Scientist: The target is ARAD1C25916p, from Saccharomycetales: MTNDLQYQFSVTVPFETSRQANIALKSLDPDPELKPDQLNKVLSVKGNDLCATFSAVTDRTLRVGVNSFFDNLNLVVECMDQLDTVRG

The starting nanobody, numbered sequentially, is: QVQLQESGGGLVQPGGSLRLSCAASGSSFSAYNIGWYRQPPGKQREWVATILSSGVPAYADSVKGRFAISRDNAKNTVYLQMNDLKPEDTAVYYCNAFNRRSESWGQGTQVTVSS

The two are predicted to dock like this:
């Protein structure tokens, strides 16, 4: 018996370049702490935008998952800035 | 923890603009992700936009292109510029601050879009 993922939410994160968006995609896509029968996350890049669609069994589960995504995104962005500084 | 106070709400005609402010007091403002949620009359609270501590913005699809979120860490303030307002944007708007350790909410400011 699969759970219904009735709550769906879409997020757009604009970057300056598609390179940045794709780095973020690859860094965030494999997230092992999720419970896939309660929360599903699908990531893609469209142009310079990182797009994420979340599906969850409850509104509370959705909000927790989205906030975790934002915290992880912060870490990824900080890493990209540090790597660019070292190379530049 | 951080305490939040919203301002800038009011009554506006369709097509108009408002700028909401979320002023924070307490320590570590720059470490928080700050966002806006709204609760339309008789409906559940829904996410609108968040600006990450890194300065990266994120938007719900329903407001992308019309709303812009920004932060000024020197003034401990986050702004939500709302353009091309529509009646469905009518709601109480809440500021939210969160990081891995904590989450705080403001008390809300009313935005009404009506002729």
């Amino acid at each position: 018996m699969t759970n219904d993922l009735q709550y769906q939410f879409s997020v757009t994160v604009p970057f300056e370049t598609s390179r940045q968006a794709n780095i973020a995609l690859k860094s965030l896509d494999p997230d092992p702490e999720l419970k896939p029968d309660q929360l599903n996350k699908v990531l893609s890049v469209k142009g310079n935008d990182l797009c994420a669609t979340f599906s969850a069994v409850t509104d509370r589960t959705l909000r927790v998952g989205v906030n975790s995504f934002f915290d992880n995104l912060n870490l990824v962005v900080e890493c990209m800035d540090q790597l660019d500084t070292v190379r530049g | 923890q951080v305490q939040l106070q919203e301002s800038g709400g009011g009554l506006v005609q369709p097509g108009g603009s408002l700028r909401l402010s979320c002023a924070a007091s307490g320590s570590s403002f720059s470490a928080y992700n700050i966002g806006w949620y709204r609760q339309p009359p008789g409906k559940q609270r829904e996410w609108v936009a968040t600006i990450l501590s890194s300065g990266v913005p994120a938007y719900a699809d329903s407001v992308k292109g019309r709303f812009a979120i920004s932060r000024d860490n020197a003034k401990n303030t986050v702004y939500l510029q709302m353009n091309d307002l529509k009646p469905e944007d009518t709601a109480v708007y809440y500021c939210n601050a969160f990081n891995r350790r904590s989450e705080s909410w403001g008390q809300g400011t009313q935005v009404t879009v009506s002729s």

Every structure and binding outcome here is computed rather than measured.

In the first trial, what do L52→P and F98→S do to the nanobody?

Colleague: They are predicted to weaken binding greatly. In the starting design, L52 in CDR2 rests against F70, L73 and N74 on a target helix, and F98 in CDR3 meets target N67 and F70. The variant has no reliable pose, perhaps because both replacements leave that hydrophobic surface less covered.

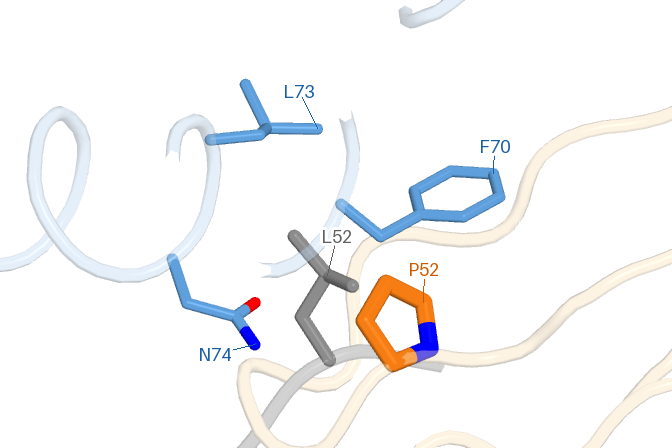
Binder L52→P beside target F70, L73 and N74, with the old side chain gray, the new one orange and target residues blue. Only one of the repeated predictions is pictured each time, with dashes for its possible hydrogen bonds; the discussion ignores those that don't recur across predictions.

Scientist: What about P57→W with E103→P?

Colleague: The calculation disfavors them. P57 in CDR2 only grazes the target, but E103 in CDR3 forms a salt bridge with target R63. Proline cannot keep that charge pair and may distort the loop, though no dependable pose emerges to show which mutation matters.

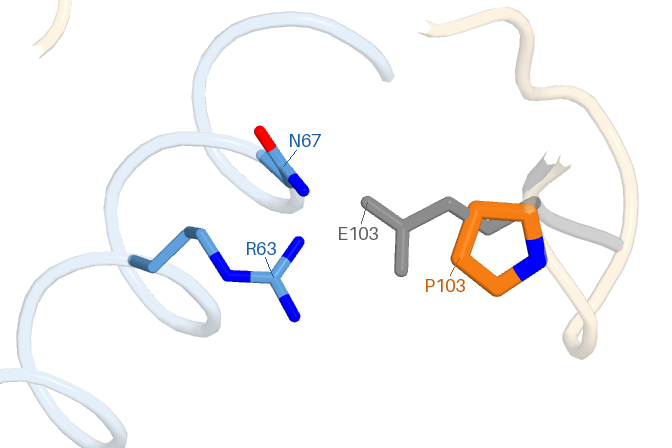
Binder E103→P, overlaid on the baseline pose, near target R63 and N67.

Scientist: And S53→I with A58→L, both in CDR2?

Colleague: Binding is predicted to strengthen greatly, and this becomes the baseline. Position 53 gives up serine's hydrogen bond to target N74 and barely reaches that residue. A58 met only target F70, whereas leucine also reaches V13 on a target strand. Bridging helix and strand with a hydrophobic side chain plausibly helps, although the two mutations aren't separated.

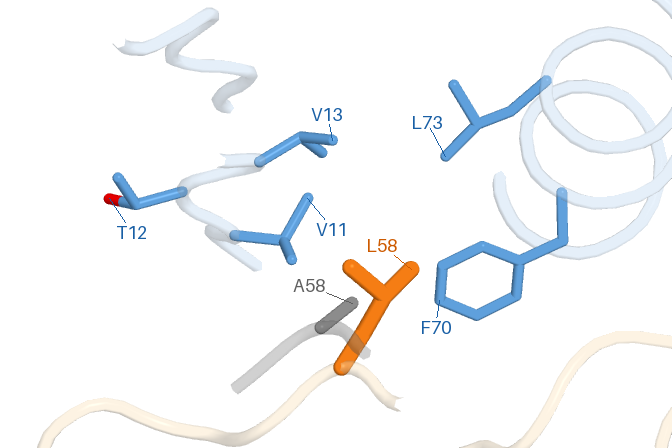
Binder A58→L among target V11, V13, F70 and L73.

Scientist: Suppose we take I53→S and add L58→F?

Colleague: That pair is disfavored by the calculation. Serine regains its hydrogen bond to target N74, and phenylalanine contacts target V11, V13, F70 and L73. But binder L52 loses target L73, and binder S54 loses its backbone hydrogen bond to target N74. The bulky ring may gain its contacts by displacing its neighbors.

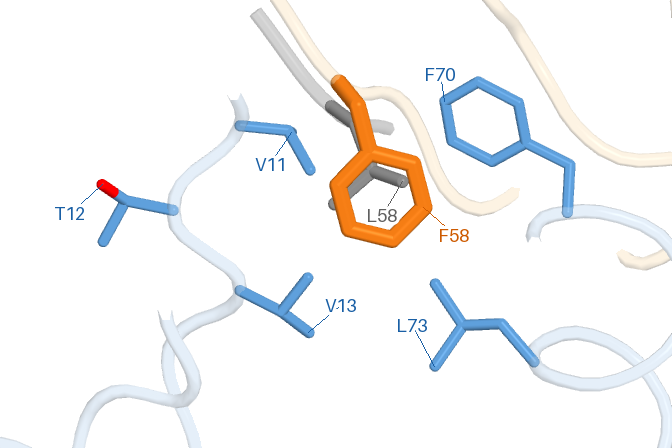
Binder L58→F among target V11, V13, F70 and L73.

Scientist: How do S54→A and F98→H fare?

Colleague: The calculation favors them, so both join the baseline. In CDR2, alanine drops serine's side-chain hydrogen bond to target N74 but keeps the backbone one. Histidine preserves the packing against target N67 and F70 and adds a hydrogen bond to N67's backbone, so a polar ring may suit this spot. Framework R45 also gains a salt bridge with target D59.

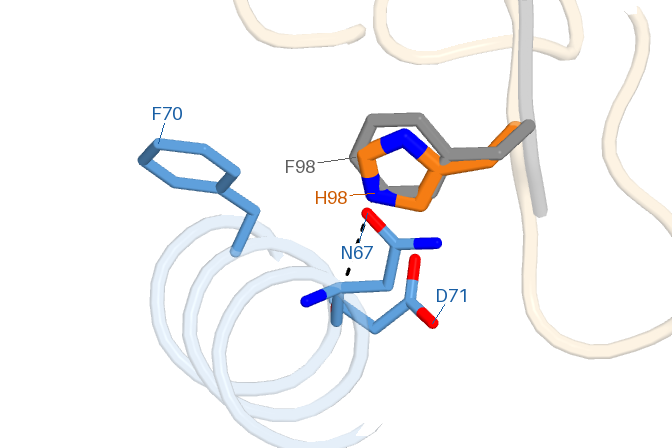
Binder F98→H beside target N67, F70 and D71.

Scientist: Next, L52→S, I53→V and L58→Q together?

Colleague: Much weaker binding is predicted, with no trustworthy pose. In the baseline, binder L52 covers target F70 and L73, L58 covers target V11, V13 and F70, and I53's backbone bonds to target N74. Making both leucines polar probably strips away the hydrophobic center of the interface.

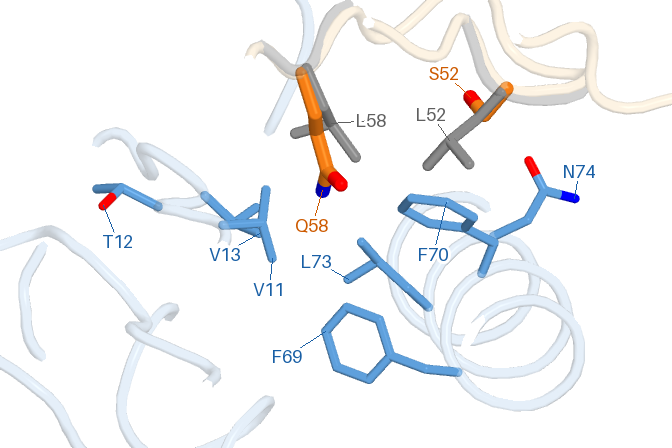
Binder L58→Q and L52→S, overlaid on the baseline pose, near target V11, V13, F70, L73 and N74.

Scientist: What happens with R100→M and R101→A in CDR3?

Colleague: Predicted binding is essentially unchanged, and the baseline stays. R100 lies against target D71 and hydrogen-bonds to target N72. Methionine keeps the first contact and exchanges the second for packing on target L75, possibly an even trade. Neither residue at 101 holds a lasting contact.

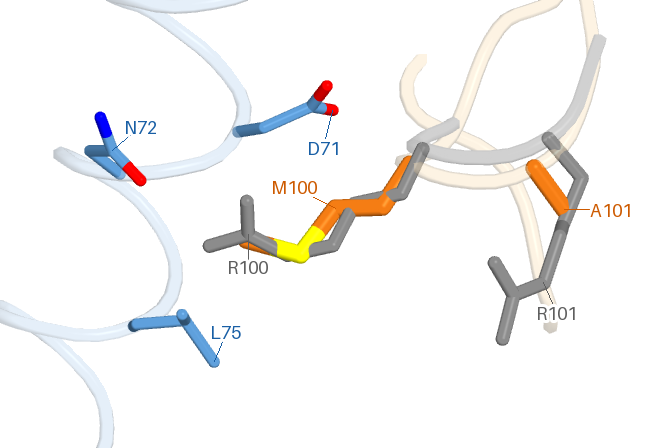
Binder R100→M and R101→A, with target D71, N72 and L75.

Scientist: And A54→Q with L58→I?

Colleague: These are predicted to weaken binding. Glutamine keeps the backbone bond and adds packing against target N74 and E78. Isoleucine holds target V13 and F70 but loses V11, so branching closer to the backbone may fit the patch less well.

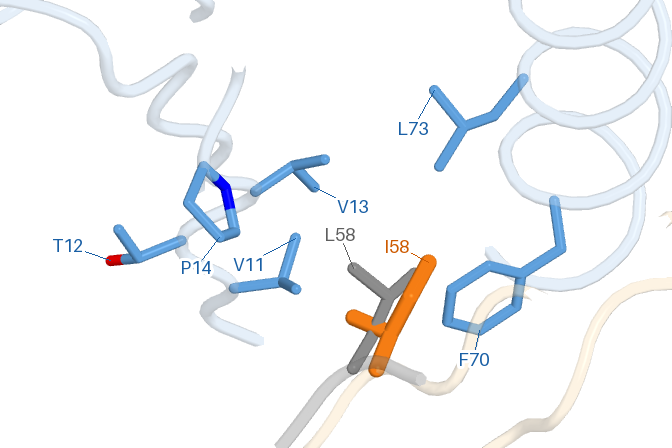
Binder L58→I among target V11, V13, F70 and L73.

Scientist: How about I53→K with L58→V?

Colleague: They too are disfavored by the calculation. Lysine keeps the backbone bond to target N74, packs against it and adds a salt bridge to target E78. Valine still touches target V11, V13 and F70. The contacts don't explain the result, though the smaller valine might fill the space less snugly.

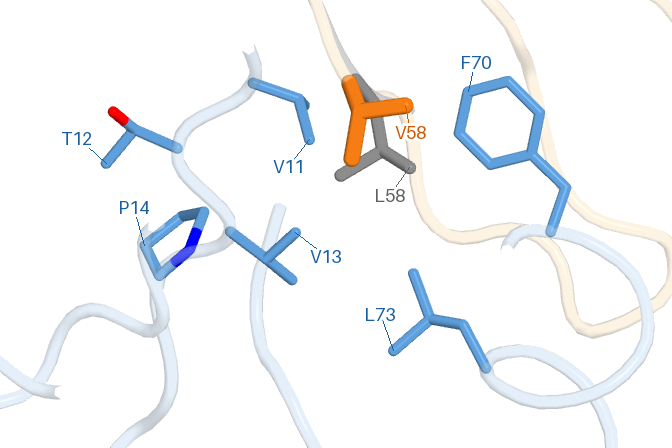
Binder L58→V among target V11, V13, F70 and L73.

Scientist: What comes of T50→A, R100→L and E103→F?

Colleague: The calculation strongly disfavors the trio and finds no convincing pose. In the baseline, T50 in CDR2 touches target F70, R100 bonds to target N72, and E103 engages target R63 and N67. The replacement side chains cannot form those polar bonds, and alanine offers less packing, so several losses may add up.

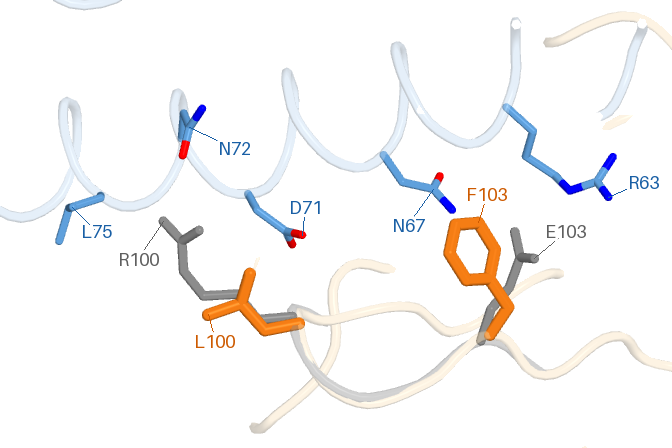
Binder R100→L and E103→F, overlaid on the baseline pose, near target R63, N67, D71, N72 and L75.

Scientist: And T50→Y with L52→F?

Colleague: A large drop in binding is predicted. Both original side chains sit against target F70, and L52 also meets target L73 and N74. Two aromatic rings may overcrowd that space, but there is no reliable pose to confirm it.

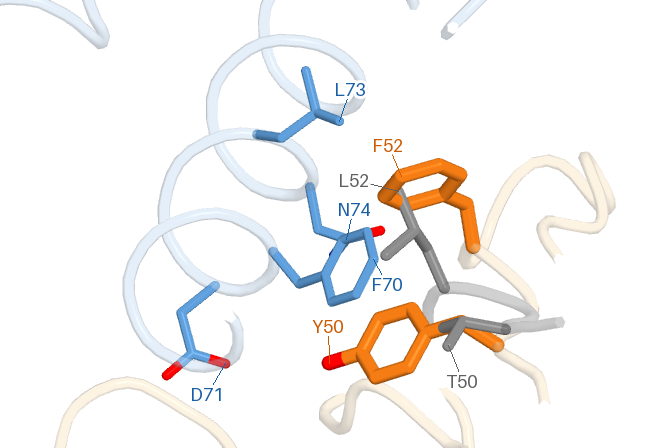
Binder L52→F and T50→Y near target F70, D71, L73 and N74.

Scientist: Where do I53→N and R100→Y lead?

Colleague: To much weaker predicted binding, without a settled pose. I53 bonds to target N74 through its backbone, which asparagine could in principle do too. Tyrosine may fit poorly where flexible R100 meets target D71 and N72, but either mutation could be responsible.

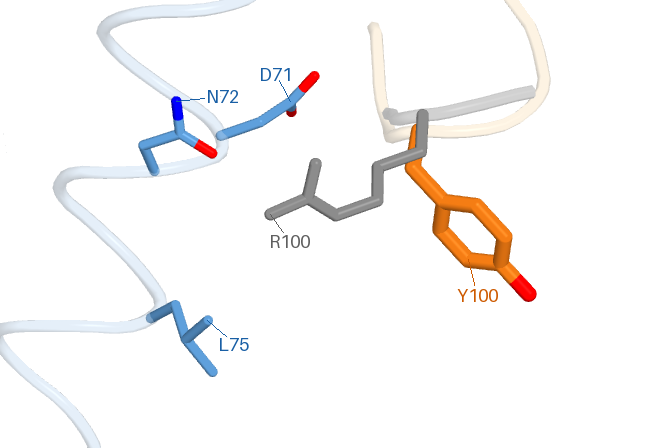
Binder R100→Y, overlaid on the baseline pose, near target D71, N72 and L75.

Scientist: What about N33→W and H98→R?

Colleague: These are heavily disfavored by the calculation, and the pose is uncertain. N33 in CDR1 hydrogen-bonds to target D71, while H98 fits against target N67 and F70. Both replacements are larger and may not fit so close to the helix.

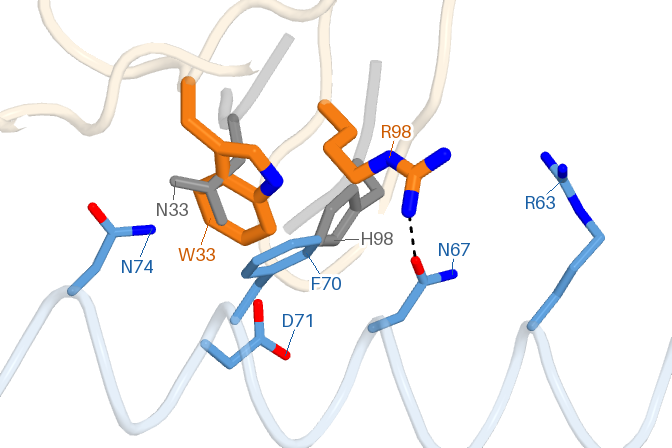
Binder H98→R and N33→W near target R63, N67, F70, D71 and N74.

Scientist: And N33→H with N99→R?

Colleague: The calculation is about neutral, so neither is kept. Histidine retains the hydrogen bond to target D71 and adds packing on target F70, D71 and N74. Position 99 in CDR3 only brushes D71 either way. Binder V56 settles against target V77, while R100 swaps its side-chain contacts for a backbone bond to target D71. Gains and losses may cancel.

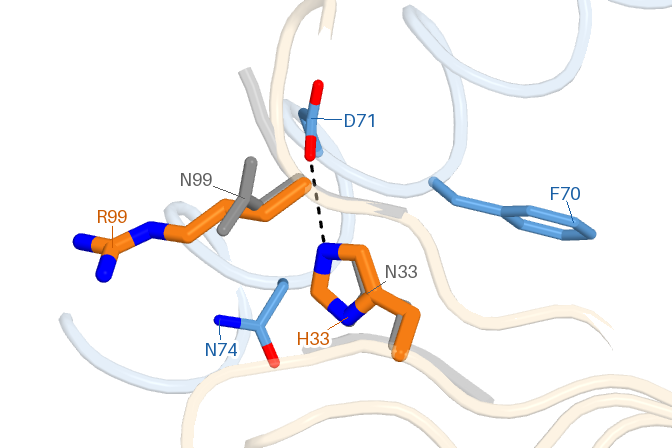
Binder N33→H and N99→R near target F70, D71 and N74.

Scientist: How do V56→L, P57→A and R100→M do?

Colleague: They are predicted to strengthen binding, and all three enter the baseline. In CDR2, leucine grazes target V13 as well as V77, while 57 has no persistent contact before or after. Methionine again trades the bond to target N72 for packing on L75, and binder H98 gains a hydrogen bond to target D71. Since R100→M was neutral alongside R101→A, the CDR2 mutations may contribute, though none is isolated.

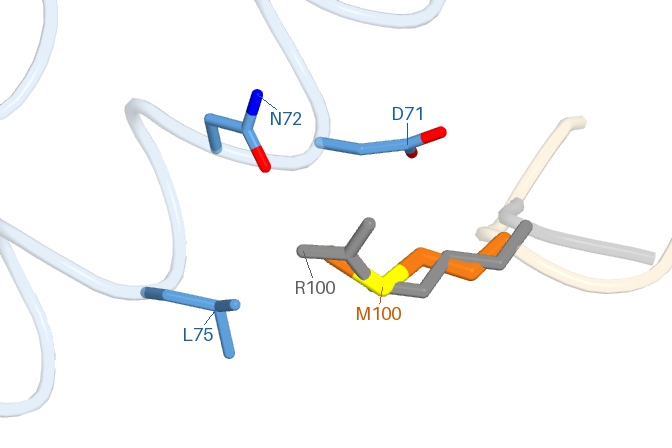
Binder R100→M beside target D71, N72 and L75.

Scientist: What of T50→S and L52→M?

Colleague: The pair is disfavored by the calculation. Serine still touches target F70, and methionine keeps target F70 and N74 but loses L73. Binder M100 picks up target N72, which apparently doesn't make up for thinner hydrophobic packing.

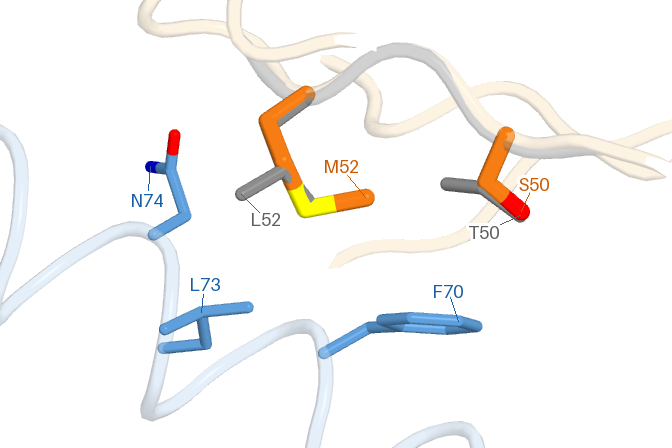
Binder L52→M and T50→S near target F70, L73 and N74.

Scientist: And T50→L with M100→R?

Colleague: Weaker binding is predicted. Leucine contacts target F70 just as threonine does, and binder I53 gains packing on target N74. Arginine recovers the bond to target N72 and gives up L75. That exchange looked roughly even earlier, so leucine's bulk at 50 may be part of the cost.

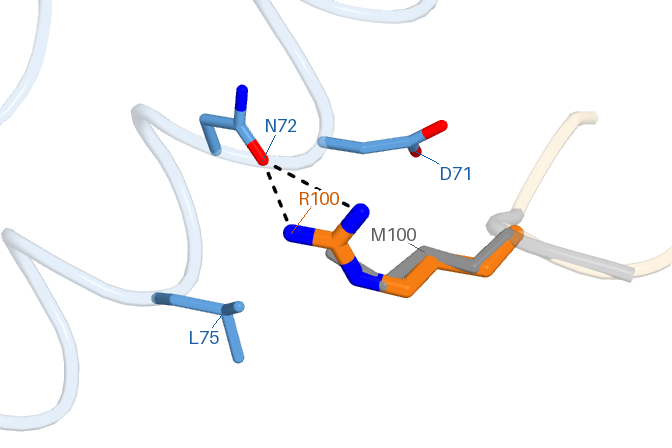
Binder M100→R beside target D71, N72 and L75.

Scientist: What about N99→R with M100→S?

Colleague: The calculation disfavors them. Position 99 still hardly reaches target D71. Serine makes a backbone bond to D71 but loses methionine's packing on it and on target L75, while binder E103 gains packing on target R63. Since N99→R was tolerated alongside N33→H, the shortening at 100 is the likelier cause.

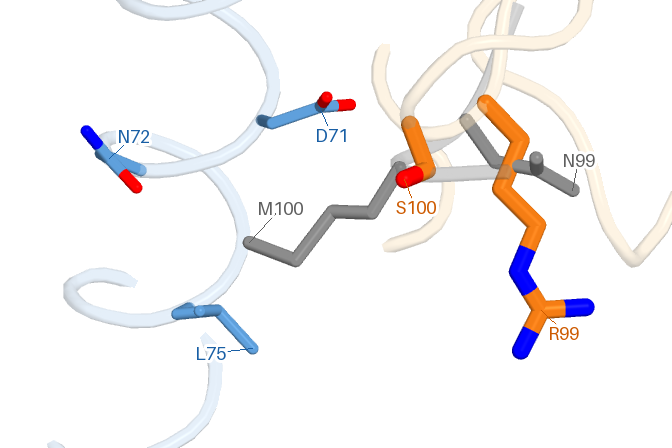
Binder M100→S and N99→R near target D71, N72 and L75.

Scientist: Which design is best overall?

Colleague: The one carrying S53→I, S54→A, V56→L, P57→A, A58→L, F98→H and R100→M. It has a confidently modelled interface and is predicted to bind far more strongly than the start: QVQLQESGGGLVQPGGSLRLSCAASGSSFSAYNIGWYRQPPGKQREWVATILIAGLALYADSVKGRFAISRDNAKNTVYLQMNDLKPEDTAVYYCNAHNMRSESWGQGTQVTVSS

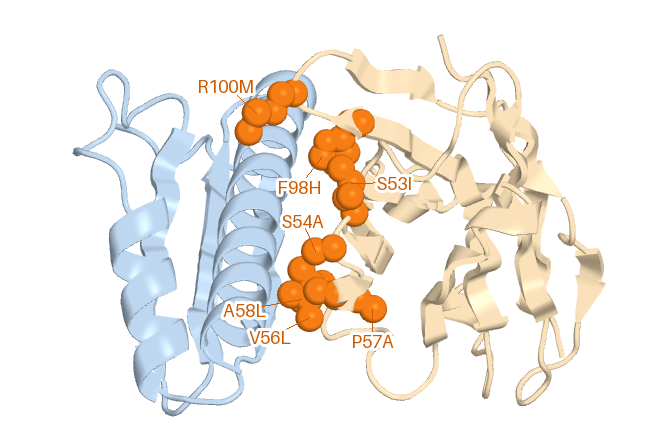
The final complex, with the target pale blue, the binder pale orange and side chains that differ from the start as orange spheres.

Scientist: So what does this target want from a binder?

Colleague: The predictions favor close hydrophobic cover of target F70 and its neighbors L73, V11 and V13, supplied by binder W47, T50, L52 and L58. Leucine suits 52 and 58, and threonine suits 50. Every variant replacing these was disfavored, though always with more than one mutation.

Around that center, they favor backbone hydrogen bonds from binder 53 and 54 to target N74, compact polar residues at 33 and 98 bonding to target D71, and a long, flexible side chain at 100, such as methionine reaching target L75. Binder E103 bonds to target N67, and R45 pairs with target D59.

The calculations argue against aromatic bulk at 50 and 52, polar residues at 52 and 58, and loss of glutamate at 103. Nor do added contacts ensure better predicted binding: variants reaching target E78 were disfavored when they also gave up L58.